Q: What is the target, and what is the starting design?

A: The target is ribonuclease P protein component 1, possibly a single domain of it: MITPQNILRHELTGLDVRVEQAQNQYLNGISGLVVRETRHMVFVKTGTGVKKVAKKGVIFRFTLPSGKRVDVTGAVLDMAPEKRINMRIKR

The binder is a nanobody, with this starting sequence: QVQLVESGGGLVQAGGSLRLSCAASGATVSDLSMTWFRQAPGKEREFVAAVHIFVDITTYLPSVKGRFTISRDNAKNTVYLQMSSLKPEDTAVYYCGGNHYPGIITVDLYDYWGQGTQVTVSS

Folding the sequences together gives this model.
């Protein structure tokens, strides 16, 4: 079960997401369902189509199945999904 | 018992610089994701900068990137926020927070908070 505490090591596909702050201001407010994730990008299905959002320079708000909202700085997500999910986190 | 104590705030003219300090006791700063937040009157706490555990990266609010630098001094068990090119809109109480999660900047998920230090930037 995905939680705020384990979201870094979880697949992001299937989560609701909103771009809360981005260095590229035109990305602000993009929201929808994460349909794909790559090393550097998150693909968000919106009402108008799929948007490609760079992970770096973005603060994402994810809404978990529980209804909890978690703000995540995208720079820590900026790696291959399989590497991130398998990353060893000490202590 | 973990304590975070901020210092270094003050009044400064626009364009000026300040260095904020967050001294920790009861916990080791290298074991935590350490974050600066700020809160202006009538507003919610806003993420400013963090240094994240495990991934050893720093992140910044877009509006302060390039002007502010967060750093750790493990020997002094202290985190700093070097602020430069200050603007009146940077006026706020600055808080140091600590949590155990890389990348998570949700205010409600911080385990430790300092008391805050006031930064006032005059035009």
């Amino acid at each position: 079960m995905i939680t705020p505490q384990n979201i870094l090591r979880h697949e992001l596909t299937g989560l609701d997401v909103r771009v809360e702050q981005a260095q590229n201001q035109y990305l602000n407010g993009i929201s929808g369902l994460v349909v794909r994730e790559t090393r550097h990008m998150v693909f968000v299905k919106t009402g108008t189509g799929v948007k490609k959002v760079a992970k770096k320079g973005v603060i994402f708000r994810f809404t978990l199945p529980s209804g909890k909202r978690v703000d995540v700085t995208g720079a820590v997500l900026d790696m291959a999904p399989e590497k991130r999910i398998n990353m060893r986190i000490k202590r | 018992q973990v304590q975070l104590v901020e210092s270094g705030g003050g009044l400064v003219q626009a364009g000026g610089s300040l260095r904020l300090s967050c001294a920790a006791s009861g916990a080791t700063v290298s074991d935590l994701s350490m974050t600066w937040f700020r809160q202006a009157p009538g507003k919610e706490r806003e993420f400013v900068a963090a240094v994240h555990i495990f991934v050893d990266i720093t992140t910044y609010l877009p509006s302060v990137k390039g002007r502010f630098t967060i750093s750790r001094d493990n020997a002094k068990n202290t985190v700093y926020l070097q602020m430069s090119s200050l603007k009146p809109e940077d006026t706020a109480v600055y808080y140091c927070g600590g949590n155990h999660y890389p990348g998570i900047i949700t205010v409600d998920l911080y385990d430790y908070w300092g008391q805050g230090t006031q930064v006032t930037v005059s035009s």

Both chains are numbered sequentially, without an antibody numbering scheme. All structures and outcomes here are computed, not measured.

Q: How does the binder sit?

A: Its CDR3 runs along a target strand, with backbone hydrogen bonds from binder G103 to target T73 and from I105 and T106 to D71. Binder Y101, P102 and L109 touch target Q5, L8 and P4, respectively. CDR2 covers target T73, the helical A75 and V76, and loop residues I89 and K90. The framework meets target I59 and Q21 to Q23.

Each trial changes the binder and is compared with the template, the best design so far.

Q: Trial 1 makes H52Y in CDR2 and Y101F in CDR3. Is the predicted effect enhancing, neutral or detrimental?

A: Neutral, so the template stays. Y52 keeps histidine's contact with target T73 but loses V76, and F101 still lies against Q5 without its hydroxyl. Binder T59 and P62 lose touch with target T73 and A22.

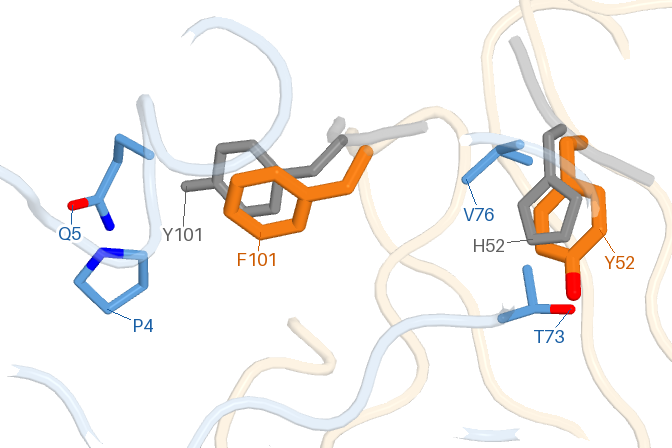
H52Y and Y101F near target P4, Q5, T73 and V76, with old side chains gray, new ones orange and target residues blue. Each close-up shows one of several predicted models, with close polar atoms joined by dashes; a bond that most other predictions lack is treated as absent in the text.

Q: Is trial 2, I53R in CDR2 with Y101F, a predicted improvement?

A: No, it's a step backward. Where isoleucine has no steady contact, R53 hydrogen-bonds to the backbone of target K90, and F101 keeps Q5. Placing arginine near the positive K90 and R91 may cost more than that bond returns.

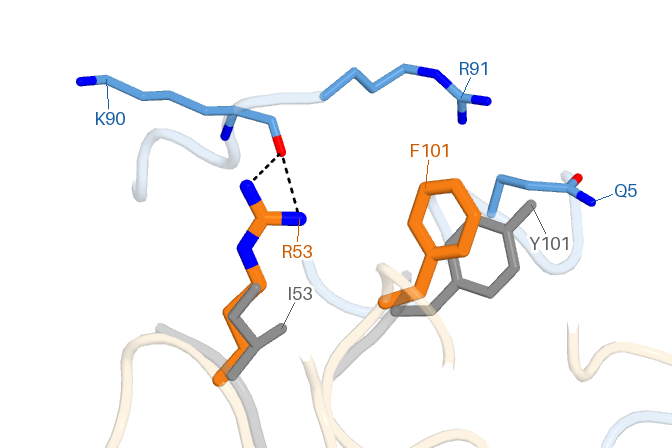
I53R and Y101F near target Q5, K90 and R91.

Q: In trial 3, does Y101F with I105V help or hurt predicted binding?

A: It hurts. F101 still touches target Q5, and V105 preserves isoleucine's packing on I59 and D71 and its backbone bond to D71. The contacts don't explain the decline.

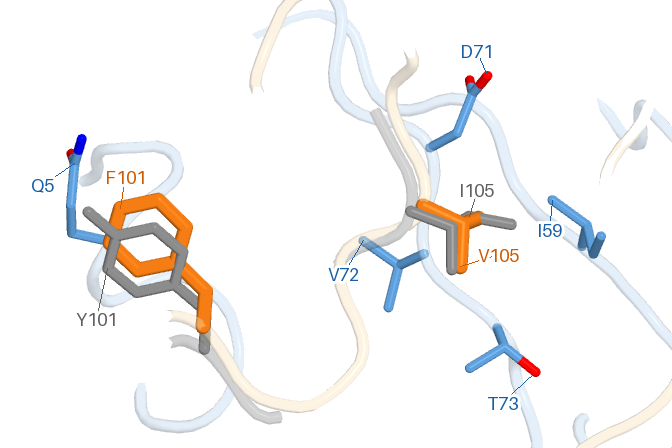
Y101F and I105V near target Q5, I59 and D71.

Q: Would trial 4, Y101R with I105M, be expected to raise or lower binding?

A: Lower it sharply, most likely. No reliable bound arrangement emerges. Arginine replaces the ring against target Q5 with a flexible, charged chain, while methionine lacks the beta branching that suits strand pairing at D71. Either could be responsible.

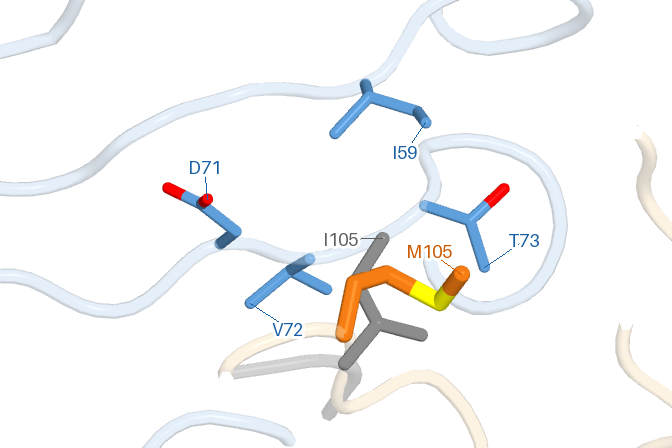
I105M near target I59, D71, V72 and T73.

Q: How do the predictions classify trial 5, G103L with I105R?

A: Strongly detrimental, with the binder's placement uncertain. Leucine may crowd the spot where glycine's backbone bonds to target T73, and arginine brings a charge to the greasy contact with I59.

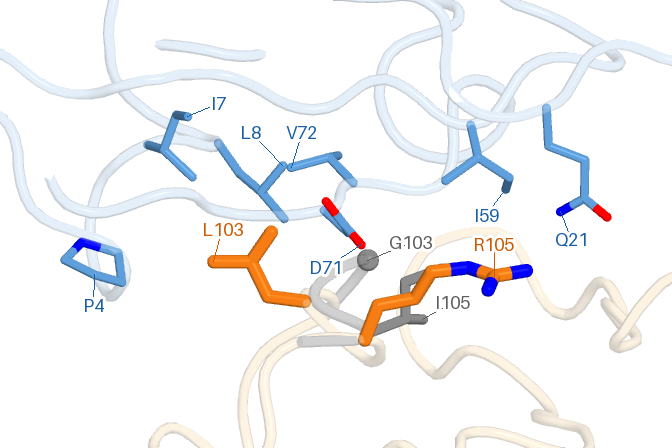
G103L and I105R near target P4, L8, I59 and D71.

Q: Does trial 6, P102Q with I105L, improve on the template?

A: No, it is predicted to be worse, and its docking is unreliable. Glutamine removes the rigid proline that rests on target L8. Leucine stays hydrophobic but branches farther from the backbone than isoleucine, which may suit the strand less well.

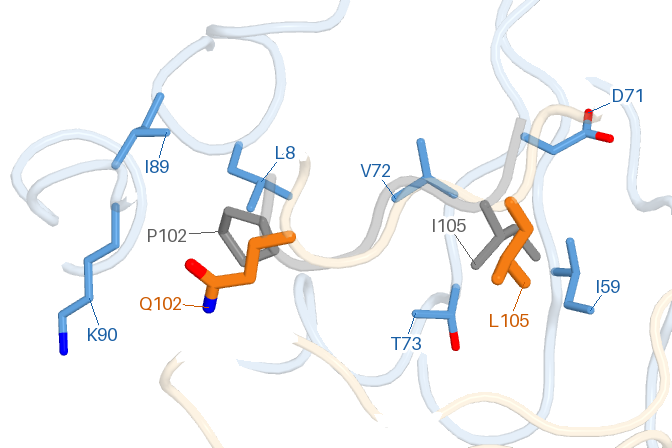
P102Q and I105L near target L8, I59 and D71.

Q: Should G103V with I105S, trial 7, help or hurt?

A: It is predicted to hurt badly, leaving no convincing complex. Valine restricts the backbone that bonds to target T73, and small, polar serine probably cannot cover I59 as isoleucine does.

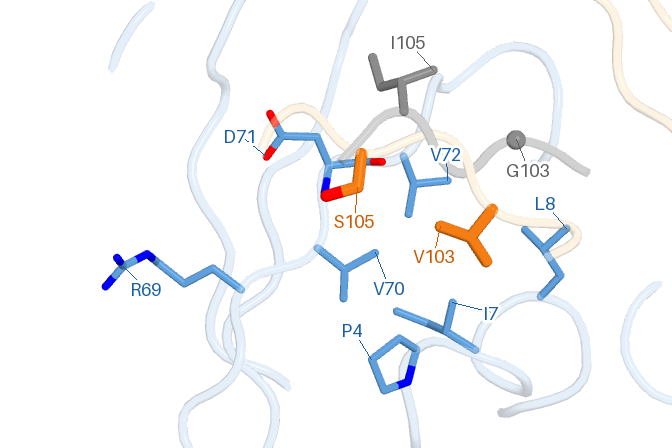
G103V and I105S near target P4, L8, V70 and D71.

Q: Would trial 8, Y101G with I105K, raise or lower expected binding?

A: Lower it greatly, in all likelihood. The binder finds no dependable position. Glycine removes the ring against target Q5, and lysine puts a charge where isoleucine packs on I59.

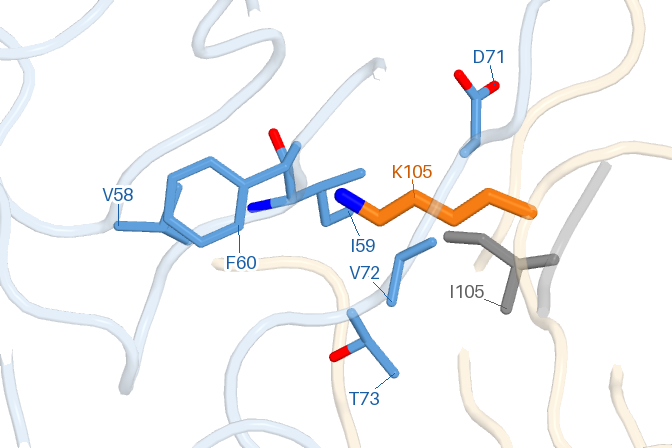
I105K, laid onto the template's pose, near target I59, D71 and T73.

Q: Trial 9 combines H52Y and I105V. Enhancing, neutral or detrimental?

A: Enhancing, by prediction, and this pair enters the template. V105 retains the packing and backbone bond along the target strand, while Y52 touches T73 but no longer V76. Binder T59 and P62 lose the same contacts as in trial 1. Nothing here explains the gain, and neither substitution helps when paired with Y101F in trials 1 and 3, so the combination seems to matter.

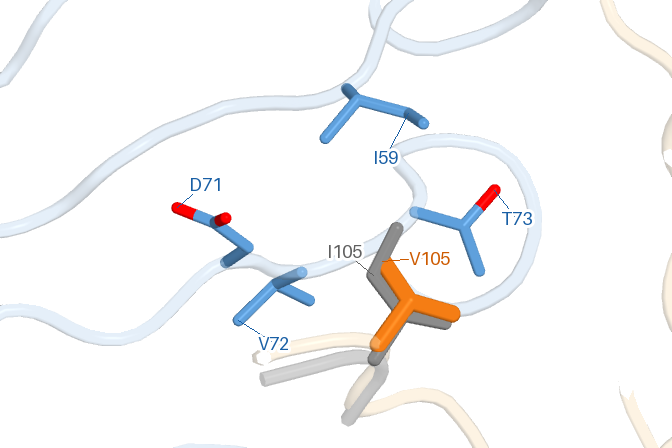
I105V near target I59, D71, V72 and T73.

Q: Is trial 10, D31Y in CDR1 with Y101R, a predicted improvement?

A: No, it's a long step backward, with no trustworthy placement. In this template, binder D31 only grazes target R91, while Y101 both packs against Q5 and hydrogen-bonds to it. Since trial 4 shares Y101R and fares similarly, arginine is the likelier cause, though it is never tried alone.

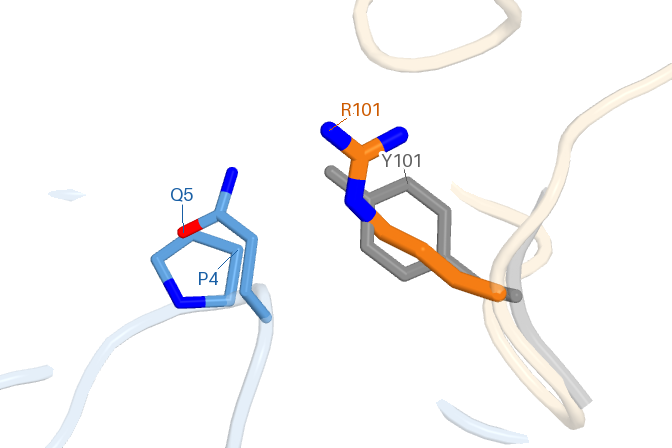
Y101R near target P4 and Q5.

Q: Trial 11 pairs Y101F with L109G. Does that help or hurt?

A: It helps in the prediction, and both are carried forward. F101 gives up the hydrogen bond to target Q5 but now rests on both P4 and Q5, while G109 loses leucine's contact with P4. Perhaps removing leucine lets the loop resettle.

Elsewhere, binder F47 and T106 gain backbone bonds to target Q21 and D71, and binder T59 regains T73. The G103 bond to T73 goes, as do the contacts of binder I57 with A75 and P102 with L8.

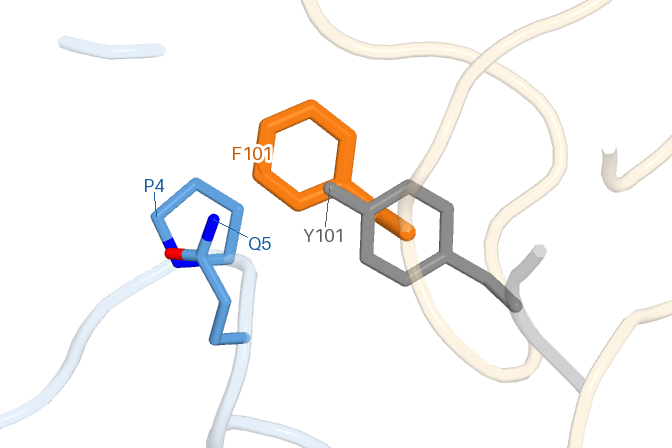
Y101F near target P4 and Q5.

Q: Would trial 12, G103M with Y110D, be expected to raise or lower binding?

A: Lower it a great deal, most likely. Methionine reaches target P4 and V70, where glycine only brushes nearby residues. Binder I104 moves from V70 to I59 and bonds to the D71 backbone, while T106 loses its bonds to D71, suggesting that the strand pairing slips. D110 also forfeits tyrosine's packing and hydrogen bond with target K68, despite the complementary charge.

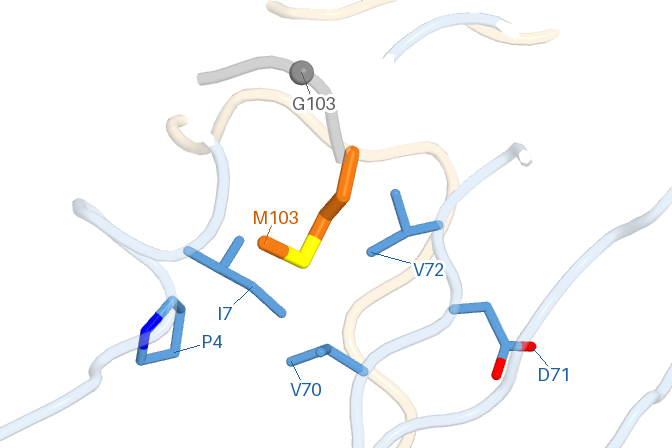
G103M near target P4, V70 and D71, with the old binder laid onto the new pose.

Q: What is the predicted effect of trial 13, F54Y in CDR2 with Y110F?

A: Neutral, and the template stands. Y54 keeps its packing on target I89 and R91, adds K90, and hydrogen-bonds to R91 and the K90 backbone. F110 stays against K68 but loses its hydrogen bond. These changes may cancel, or may each matter little.

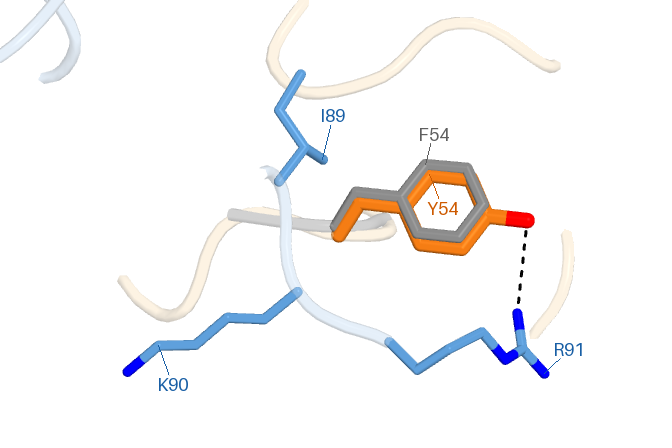
F54Y near target I89, K90 and R91.

Q: Is trial 14, T106G with V107D, an improvement?

A: No, it is predicted to be far worse, and the binding mode becomes uncertain. Glycine probably loosens the stretch where threonine hydrogen-bonds to target D71. Aspartate puts a charge where valine packs against the nonpolar P4 and V70.

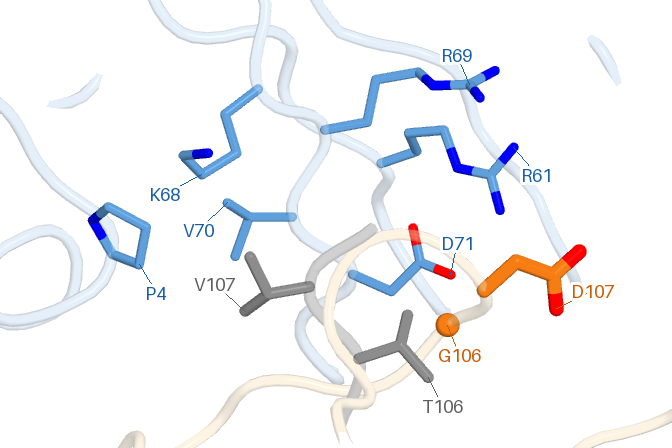
T106G and V107D, laid onto the template's pose, near target P4, V70 and D71.

Q: In trial 15, does F54G with Y110K help or hurt?

A: It is predicted to help, and this becomes the template. G54 gives up the packing on target I89 and R91 but forms a backbone bond with K90, perhaps because glycine lets CDR2 approach more closely. K110 scarcely reaches K68, losing tyrosine's packing and hydrogen bond. Neither ring seems essential, but the credit cannot be divided.

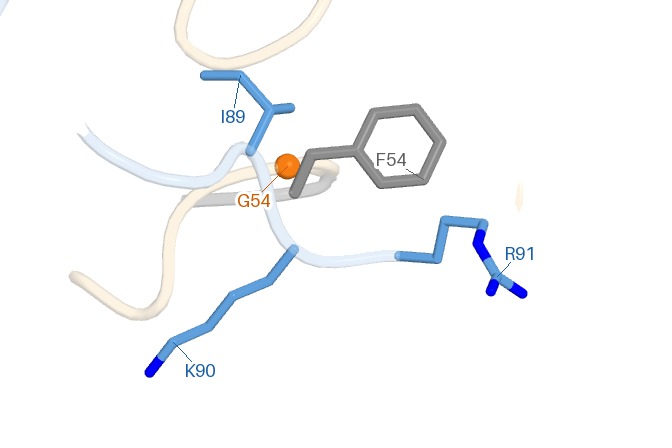
F54G near target I89, K90 and R91.

Q: Would trial 16, I53L with D108N in CDR3, raise or lower expected binding?

A: Neither; it would likely stay about the same, so the template remains. Position 53 has no steady contact either way. N108 loses aspartate's salt bridge with target R69 and the backbone bond to K68, but keeps its packing and backbone pairing with R69 and adds another bond to that backbone. The salt bridge appears dispensable.

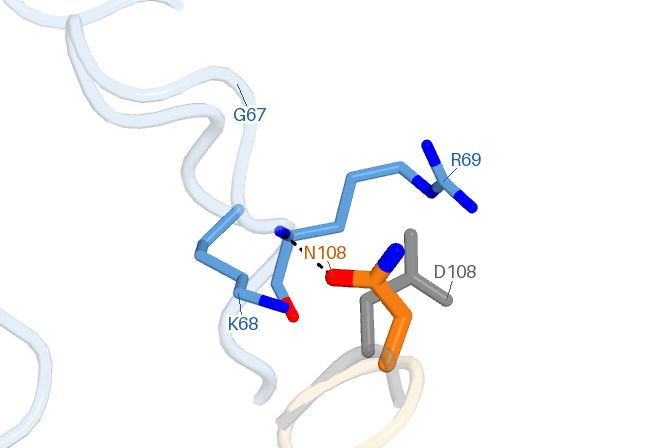
D108N near target G67, K68 and R69.

Q: Which design is best overall?

A: The trial 15 design, carrying H52Y, F54G, Y101F, I105V, L109G and Y110K. It is predicted to bind far better than the start, with a confidently modelled interface.

Its sequence is: QVQLVESGGGLVQAGGSLRLSCAASGATVSDLSMTWFRQAPGKEREFVAAVYIGVDITTYLPSVKGRFTISRDNAKNTVYLQMSSLKPEDTAVYYCGGNHFPGIVTVDGKDYWGQGTQVTVSS

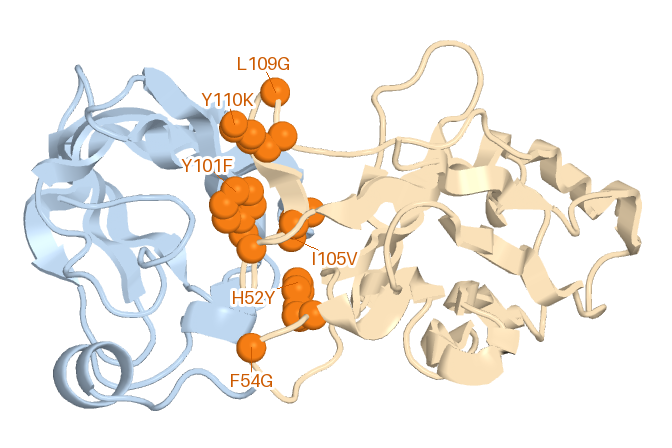
The final complex, with the target pale blue, the binder pale orange and side chains that differ from the start as orange spheres.

Q: What does this target want from a binder?

A: The predictions favor a CDR3 paired with the target strand, through backbone bonds from binder V105 and T106 to D71 and from D108 to R69. They favor beta-branched side chains at 105 and 106, aspartate or asparagine at 108, and hydrophobic I104 and V107 over target V70. An aromatic ring at 101 suits target P4 and Q5, followed by proline and glycine, with glycine also accepted at 109.

In CDR2, the best model has Y52 against target T73 and V76, while G54 bonds to the K90 backbone and D56 forms a salt bridge with K90. Framework F47 covers target I59 and T73.

The predictions disfavor bulk at binder position 103, losing the ring at 101, unbranched or charged residues at 105, arginine at 53, and T106G with V107D. Every trial changes a pair of residues, so these preferences for individual positions remain inferences.